Substitutions in an antibody Fv against a UPF0235 protein

The binder covers a surface of helix, strand and loop on UPF0235 protein HN424_03035, from the Parcubacteria group, where greasy side chains lie among charged ones. All structures and binding outcomes here come from computation, not measurement.

Target sequence: MKKVIVAVVPKSTQQKVEWISSSEAKVWVHAAPEKGKANAEVCELLAKELGLKKRQVNISAGESSKKKIVAISPPFEGGD

Starting design: VH: EVQLVESGGGLVQPGGSLRLSCAASGYNISTHPMNWVRQAPGKGLEWMGWILKLIDYSIYADSVKGRFTFSLDTSKSTAYLQMNSLRAEDTAVYYCARDLFSLDEDYWGQGTLVTVSS VL: DIQMTQSPSSLSASVGDRVTITCKASQNIRNDLAWYQQKPGKAPKALIYSASSLASGVPYRFSGSGSGTDFTLTISSLQPEDFATYYCQQDYSDLFTFGQGTKVEIK

Backbone model:
């Protein structure tokens, strides 16, 4: 599992990912921050940018924060 | 158009080392996972892992972890598979492949044969 | 690791036959399953992704179904170019695994 710190800019006119390092990015999304819409778009945009499946990109912390921890290829385990 | 070409296969003795190359064209190799897949003669496909340079992250299958290393040289648009401590069971055709995550299209090289024998 | 078991290991069929190949996962993988075709001396090629979605350029005689643990690849009317080995692959976990393969031979 890889963790990436993501700063989210919601309600943007564009969809964009800017990599600051291999472990930190800034992500612009169209969606408003409400009801997980921005979170879903962040994960979808990052998966597309990285050539990964949506399931491989998840918010692991900071779901209600503009600065989130995103997990890449998290354990698939159903034993949560 | 995306093309992948493996090279560097050959005959090597047990305990030896070999580096395979995967020359890529038609896309930026740092932004997509590069998978390595092998197939022993007369056997099925075995996924070995992938490397994604953009996030500096690699995953290795247990069968090769610790012995094999993935790397990229983005200036040469080439991925590398370094194989150490080779064993007879590592005898296989080795493929590099992009987009094994079923994103509508997959791209594979032609394969390169590695034979580990005394 | 998630184990993928294909059935049958091989089969013989005639042109025009309906061919069914099954793949069973050792645990629930939702629809995270792909099917690949490999002809002798060639690299594999994707046929089906996400259990049932046809990959680009794949003929409509190929179809996939299933979810959870049990999956099926169907060739509705076998053509001469379909004699090959078929593999399922799960991509639910971060350790991808292939089935052992099913060889489809001319009768």
């Amino acid at each position: 599992m890889k963790k990436v710190i993501v700063a989210v800019v919601p309600k943007s006119t564009q969809q964009k990912v800017e990599w600051i390092s291999s472990s930190e990015a800034k992500v612009w999304v169209h969606a408003a921050p409400e009801k997980g819409k921005a979170n879903a778009e962040v994960c979808e945009l990052l998966a597309k940018e990285l050539g990964l499946k949506k399931r491989q990109v998840n918010i692991s912390a900071g779901e209600s924060s503009k600065k989130k921890i995103v997990a890449i290829s998290p354990p698939f385990e159903g034993g949560d | 158009e995306v093309q992948l070409v493996e090279s560097g296969g050959g005959l090597v003795q047990p305990g030896g080392s070999l580096r395979l190359s995967c020359a890529a064209s038609g896309y930026n190799i740092s932004t997509h996972p590069m998978n390595w897949v092998r197939q022993a003669p007369g056997k099925g496909l075995e996924w070995m892992g992938w490397i994604l340079k953009l996030i500096d992250y690699s995953i290795y299958a247990d069968s090769v972890k610790g012995r094999f290393t993935f790397s990229l040289d983005t200036s040469k648009s080439t991925a590398y598979l370094q194989m150490n401590s080779l064993r007879a069971e590592d005898t296989a055709v080795y493929y590099c492949a992009r987009d094994l995550f079923s994103l509508d299209e997959d791209y594979w090289g032609q394969g390169t044969l590695v034979t580990v024998s005394s | 690791d998630i184990q993928m078991t294909q059935s049958p290991s091989s089969l013989s069929a005639s042109v025009g036959d309906r061919v069914t190949i099954t793949c069973k996962a050792s645990q629930n993988i939702r629809n995270d399953l792909a099917w690949y075709q490999q002809k002798p001396g060639k690299a594999p090629k994707a046929l089906i992704y996400s259990a049932s979605s046809l990959a680009s350029g794949v003929p409509y005689r190929f179809s996939g179904s299933g979810s959870g643990t049990d999956f099926t690849l169907t060739i509705s009317s076998l053509q001469p170019e379909d004699f090959a080995t078929y593999y399922c692959q799960q991509d639910y976990s971060d350790l991808f695994t292939f089935g052992q393969g099913t060889k489809v031979e001319i009768k």

Numbering is sequential along each chain. Binder residues are marked VH or VL. Each variant is compared with the parent sequence, the best design so far, which stays unchanged unless a substitution is carried forward.

Q: Could VH L52->F cost the binder some of its predicted grip on the target?

A: Yes, the modelled grip loosens greatly. The leucine, in CDR-H2, rests against target L50 and L52, whereas the variant has no reliable placement. Phenylalanine is also hydrophobic, so the ring's size or shape is the likely problem.

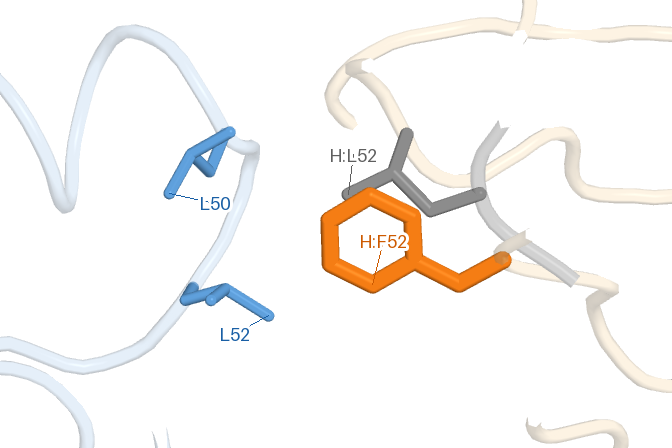
VH L52->F beside target L50 and L52, with the old side chain gray, the new one orange and target residues blue. The close-ups each come from a single predicted structure, whose polar contacts are dashed; a bond that most other predictions lack is treated as absent in the text.

Q: Does VH I55->L weaken predicted binding?

A: Yes, sharply. This CDR-H2 isoleucine nestles among target K2, W19, L50 and I72, and its backbone hydrogen-bonds to K2. With leucine, the binding position becomes uncertain. The two differ only in branching, which suggests a very shape-sensitive site.

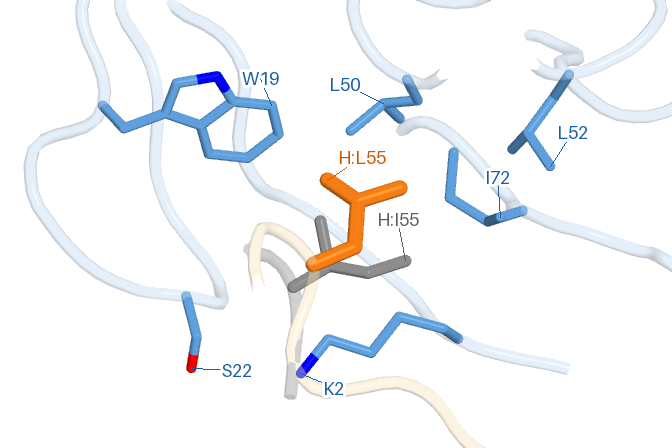
VH I55->L, overlaid on the parent's pose, near target K2, W19, L50 and I72.

Q: Is the binder predicted to bind better with VL Y92->W?

A: No, about the same. In CDR-L3, either ring lies against target R55 and F76, and the backbone hydrogen bond to R55 persists. VL D91 gains a backbone hydrogen bond to R55, without evident benefit.

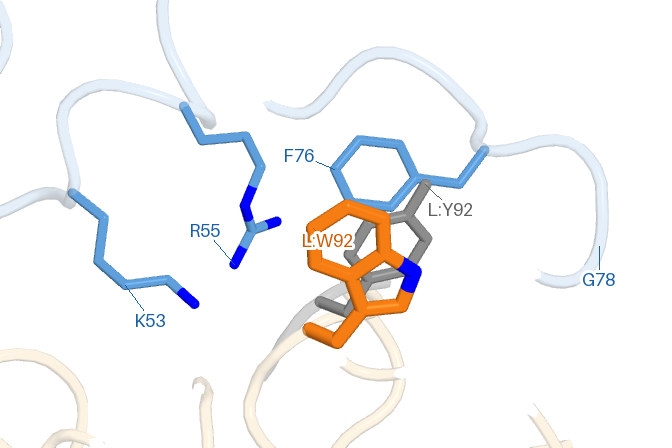
VL Y92->W near target R55 and F76.

Q: Could VH I55->F/Y57->D/L103->G, together with VL S93->F, loosen the modelled grip?

A: Yes, drastically, and no dependable complex emerges. In the parent sequence, VH I55 fills its hydrophobic site, VH Y57 meets target M1 and K2, and VL S93 touches target F76. VH L103, in CDR-H3, makes no lasting contact. This variant alone cannot assign the blame.

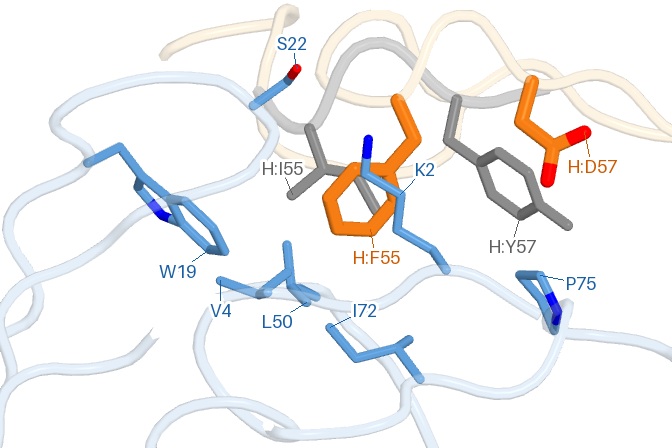
VH I55->F/Y57->D near target K2, W19, L50 and I72.

Q: Does VH Y57->D on its own weaken predicted binding?

A: Yes, severely. The CDR-H2 tyrosine leans on target M1 and K2 and hydrogen-bonds to the M1 backbone. Aspartate, probably too short to replace these contacts, leaves the binder without a settled position. This substitution could suffice to explain the previous result.

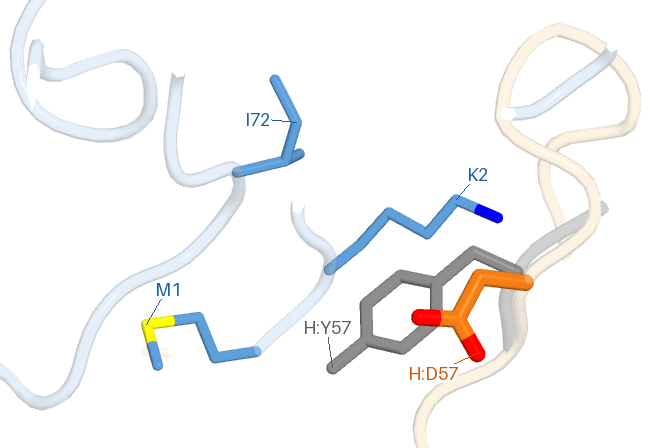
VH Y57->D, overlaid on the parent's pose, near target M1 and K2.

Q: Does the binder bind better in the model with VL D94->N?

A: Yes, better. The CDR-L3 aspartate only grazes target S73. Asparagine hydrogen-bonds to the S73 backbone and lies along S73, P74 and P75, with a backbone-to-backbone bond to P75. Its amide can donate hydrogen bonds, unlike aspartate's carboxylate, which plausibly suits this loop. VH W50 also reaches target S73, while VL Y92 stops packing against target R55. The substitution is carried forward.

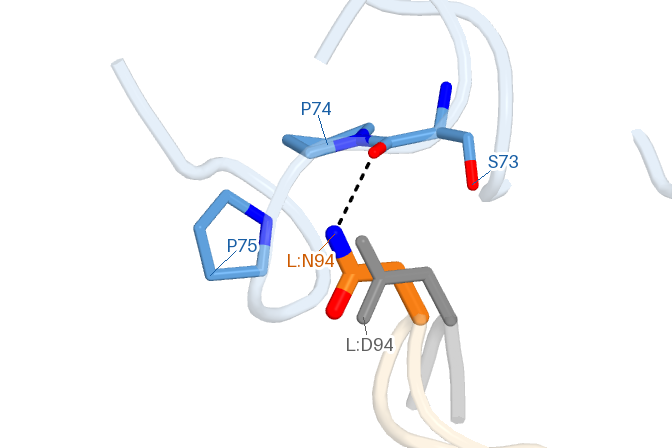
VL D94->N beside target S73, P74 and P75.

Q: Could VH L52->Y cost the binder some of its computed grip?

A: Yes, a great deal. Leucine touches target L50 in this parent sequence, but tyrosine yields no trustworthy placement. Both rings tried here fare badly, suggesting too little room for an aromatic.

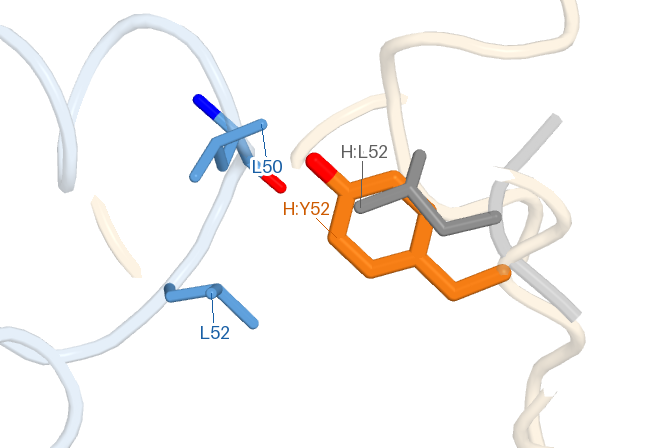
VH L52->Y near target L50 and L52.

Q: Does VH I59->T weaken modelled binding?

A: Yes, greatly, and the binder's position becomes uncertain. This CDR-H2 isoleucine merely brushes target S73, so its contacts do not explain the loss. It may help support neighbouring binder residues.

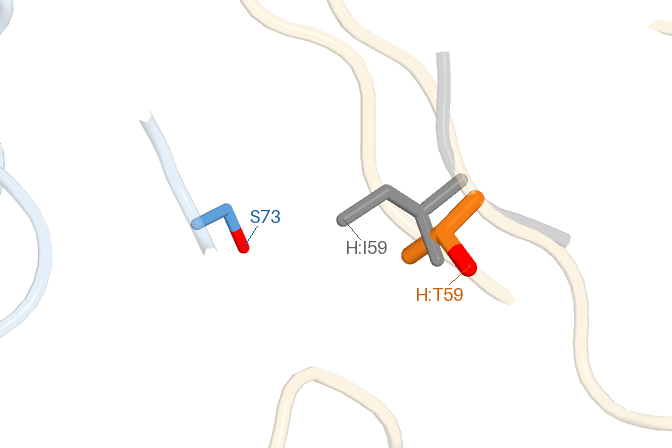
VH I59->T, overlaid on the parent's pose, near target S73.

Q: Is binding predicted to improve with VL D91->L?

A: No, it is far worse. The CDR-L3 aspartate sits against target K53 and forms a salt bridge with it, while its backbone bonds to target R55. Leucine gives no convincing complex, probably because it removes a negative partner for this positive patch.

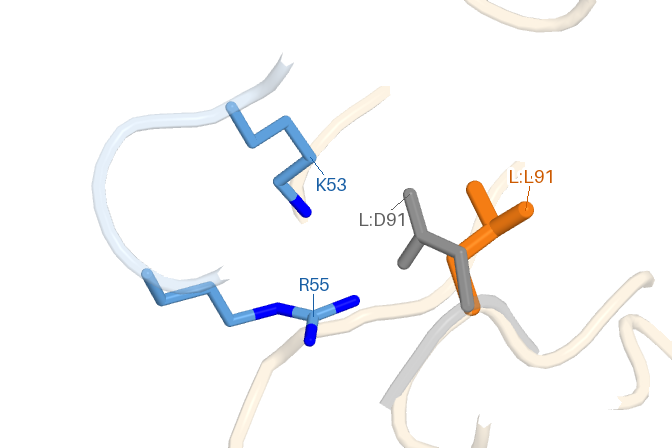
VL D91->L, overlaid on the parent's pose, near target K53 and R55.

Q: Could VH L54->R loosen the predicted grip?

A: No, the modelled grip tightens. This CDR-H2 position lies against target W19 and L50. Arginine keeps that packing and adds a salt bridge to target E49, so a long stem with a charged tip seems to suit the spot. Nearby contacts also shuffle: VH L52 regains target L52, and VL N94 swaps packing against target P74 for a hydrogen bond to its backbone. The substitution is carried forward.

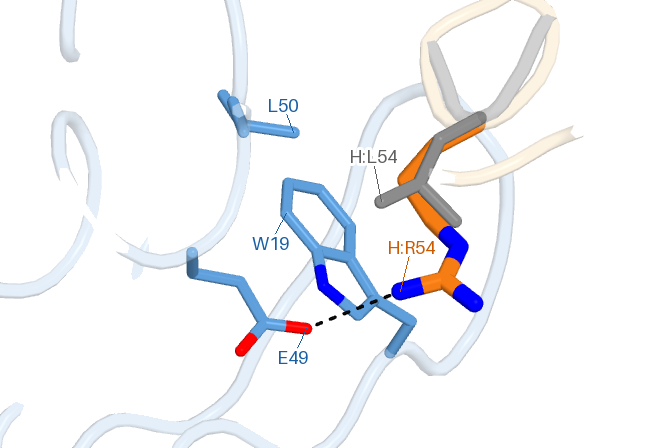
VH L54->R beside target W19, E49 and L50.

Q: Does VH F101->N weaken predicted binding?

A: No, binding looks unaffected. The CDR-H3 phenylalanine covers target L52 and K53, whereas asparagine just skims K53, and VL N94 loses its bond to target P74. The ring's contacts appear dispensable here.

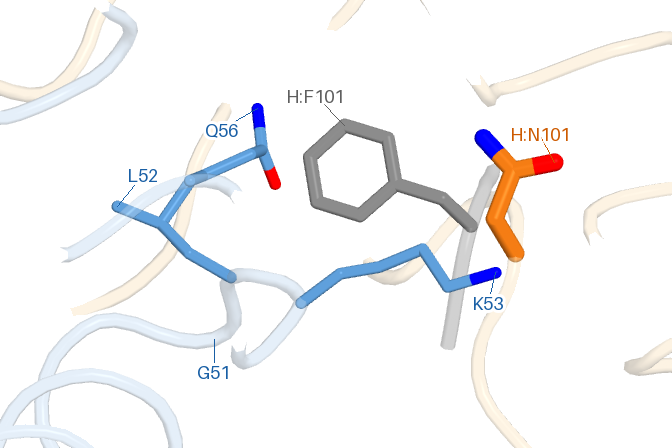
VH F101->N near target L52, K53 and Q56.

Q: Does the binder bind better in the model with VL F96->L?

A: No, about the same. This CDR-L3 phenylalanine scarcely reaches target Q56, and leucine has no consistent contact. VH F101 picks up Q56, while VH W50 and L52 lose target L52 and VL N94 packs less against target S73, with little net effect.

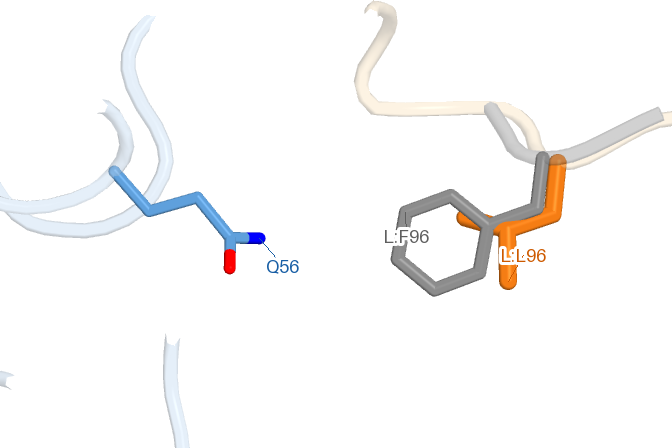
VL F96->L near target Q56.

Q: Could VH I55->E cost the binder some of its predicted grip?

A: Yes, the modelled grip loosens sharply, with no reliable placement. Glutamate might in principle pair with target K2, but it probably puts charge where isoleucine meets the hydrophobic target W19, L50 and I72. Given leucine's result, shape seems to matter too.

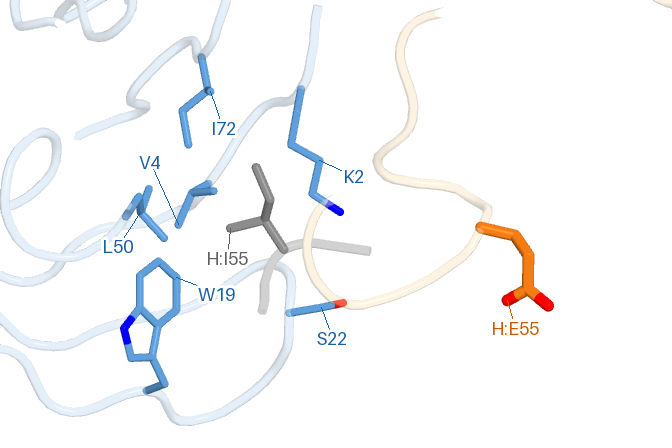
VH I55->E, overlaid on the parent's pose, near target K2, W19, L50 and I72.

Q: Does VH Y57->H weaken computed binding?

A: Yes, it does. Histidine still lies against target M1 and K2 but lacks tyrosine's hydrogen bond to the M1 backbone. The loss is milder than with aspartate, suggesting that both the ring and the hydroxyl contribute.

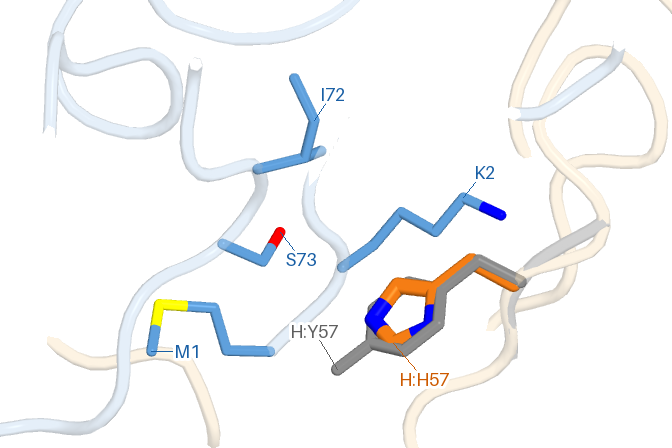
VH Y57->H beside target M1 and K2.

Q: Is the binder predicted to bind better with VH H32->L/F101->Y/D106->P and VL F96->L?

A: Yes, better. VH Y101 keeps the ring's contacts with target L52 and K53 and adds Q56. In CDR-H1, VH L32 brushes target E49, L50 and G51, where histidine brushes only L50. Neither VH P106, in CDR-H3, nor VL L96 holds a steady contact, and VH L52 loses target L52. VL F96->L alone is neutral and the others are not isolated, so none can take the credit. All four are carried forward.

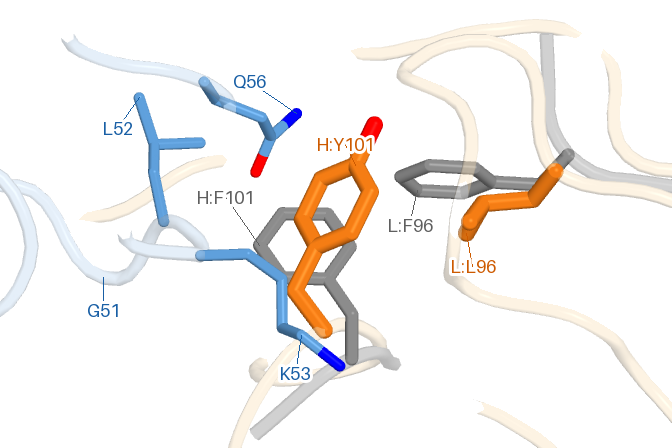
VH F101->Y and VL F96->L near target L52, K53 and Q56.

Q: Could VL Y92->F loosen the modelled grip?

A: No, the predicted grip stays much as before. Phenylalanine keeps the packing and backbone hydrogen bond with target R55 and restores contact with target F76. All three aromatics perform similarly, so the hydroxyl seems unnecessary.

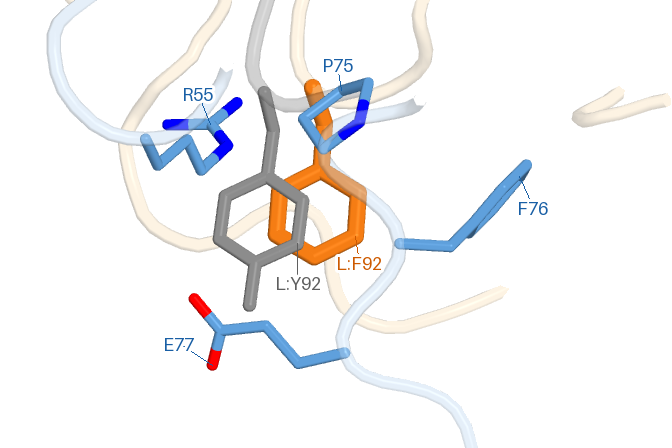
VL Y92->F near target R55 and F76.

Q: Does VH R54->P weaken predicted binding?

A: Yes, it does. Proline still touches target W19 and L50, and VH L52 regains target L52. Arginine's salt bridge to target E49 is already absent in this parent sequence, so the contacts leave the drop unexplained. Lost positive charge or a constrained backbone may contribute.

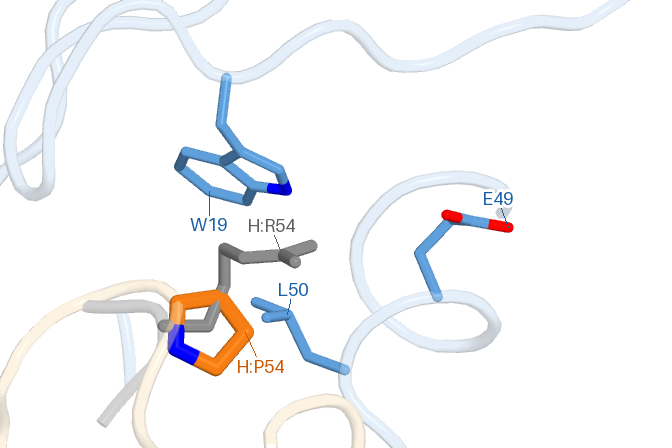
VH R54->P near target W19, E49 and L50.

The best design overall carries VH H32->L/L54->R/F101->Y/D106->P and VL D94->N/F96->L. It is predicted to bind far better than the starting design, with a confidently modelled interface.

Final design: VH: EVQLVESGGGLVQPGGSLRLSCAASGYNISTLPMNWVRQAPGKGLEWMGWILKRIDYSIYADSVKGRFTFSLDTSKSTAYLQMNSLRAEDTAVYYCARDLYSLDEPYWGQGTLVTVSS VL: DIQMTQSPSSLSASVGDRVTITCKASQNIRNDLAWYQQKPGKAPKALIYSASSLASGVPYRFSGSGSGTDFTLTISSLQPEDFATYYCQQDYSNLLTFGQGTKVEIK

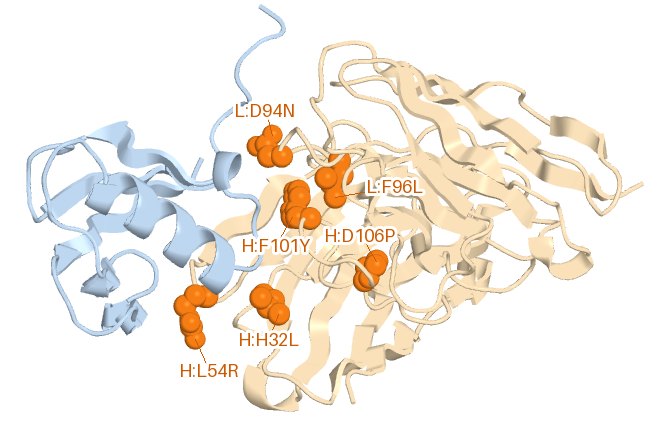
The final complex, with the target pale blue, the binder pale orange and side chains that differ from the start as orange spheres.

On the patch around target K2, W19, L50 and I72, the predictions favor closely fitted side chains from CDR-H2: isoleucine at VH 55, leucine at VH 52, and tyrosine at VH 57 to reach the target M1 backbone. They prefer arginine at VH 54, near target E49, although its salt bridge does not persist. Isoleucine at VH 59 matters despite its slight contact.

Around target K53 and R55, the predictions favor aspartate at VL 91, which pairs with K53 alongside VL D32, and accept any of the aromatics tried at VL 92. Asparagine at VL 94 suits the target S73 backbone. VH 101 and VL 96 look more tolerant.

The changes to avoid, by these predictions, are aromatics at VH 52, proline at VH 54, even conservative replacement of VH I55, shorter side chains at VH 57, threonine at VH 59 and loss of the charge at VL 91.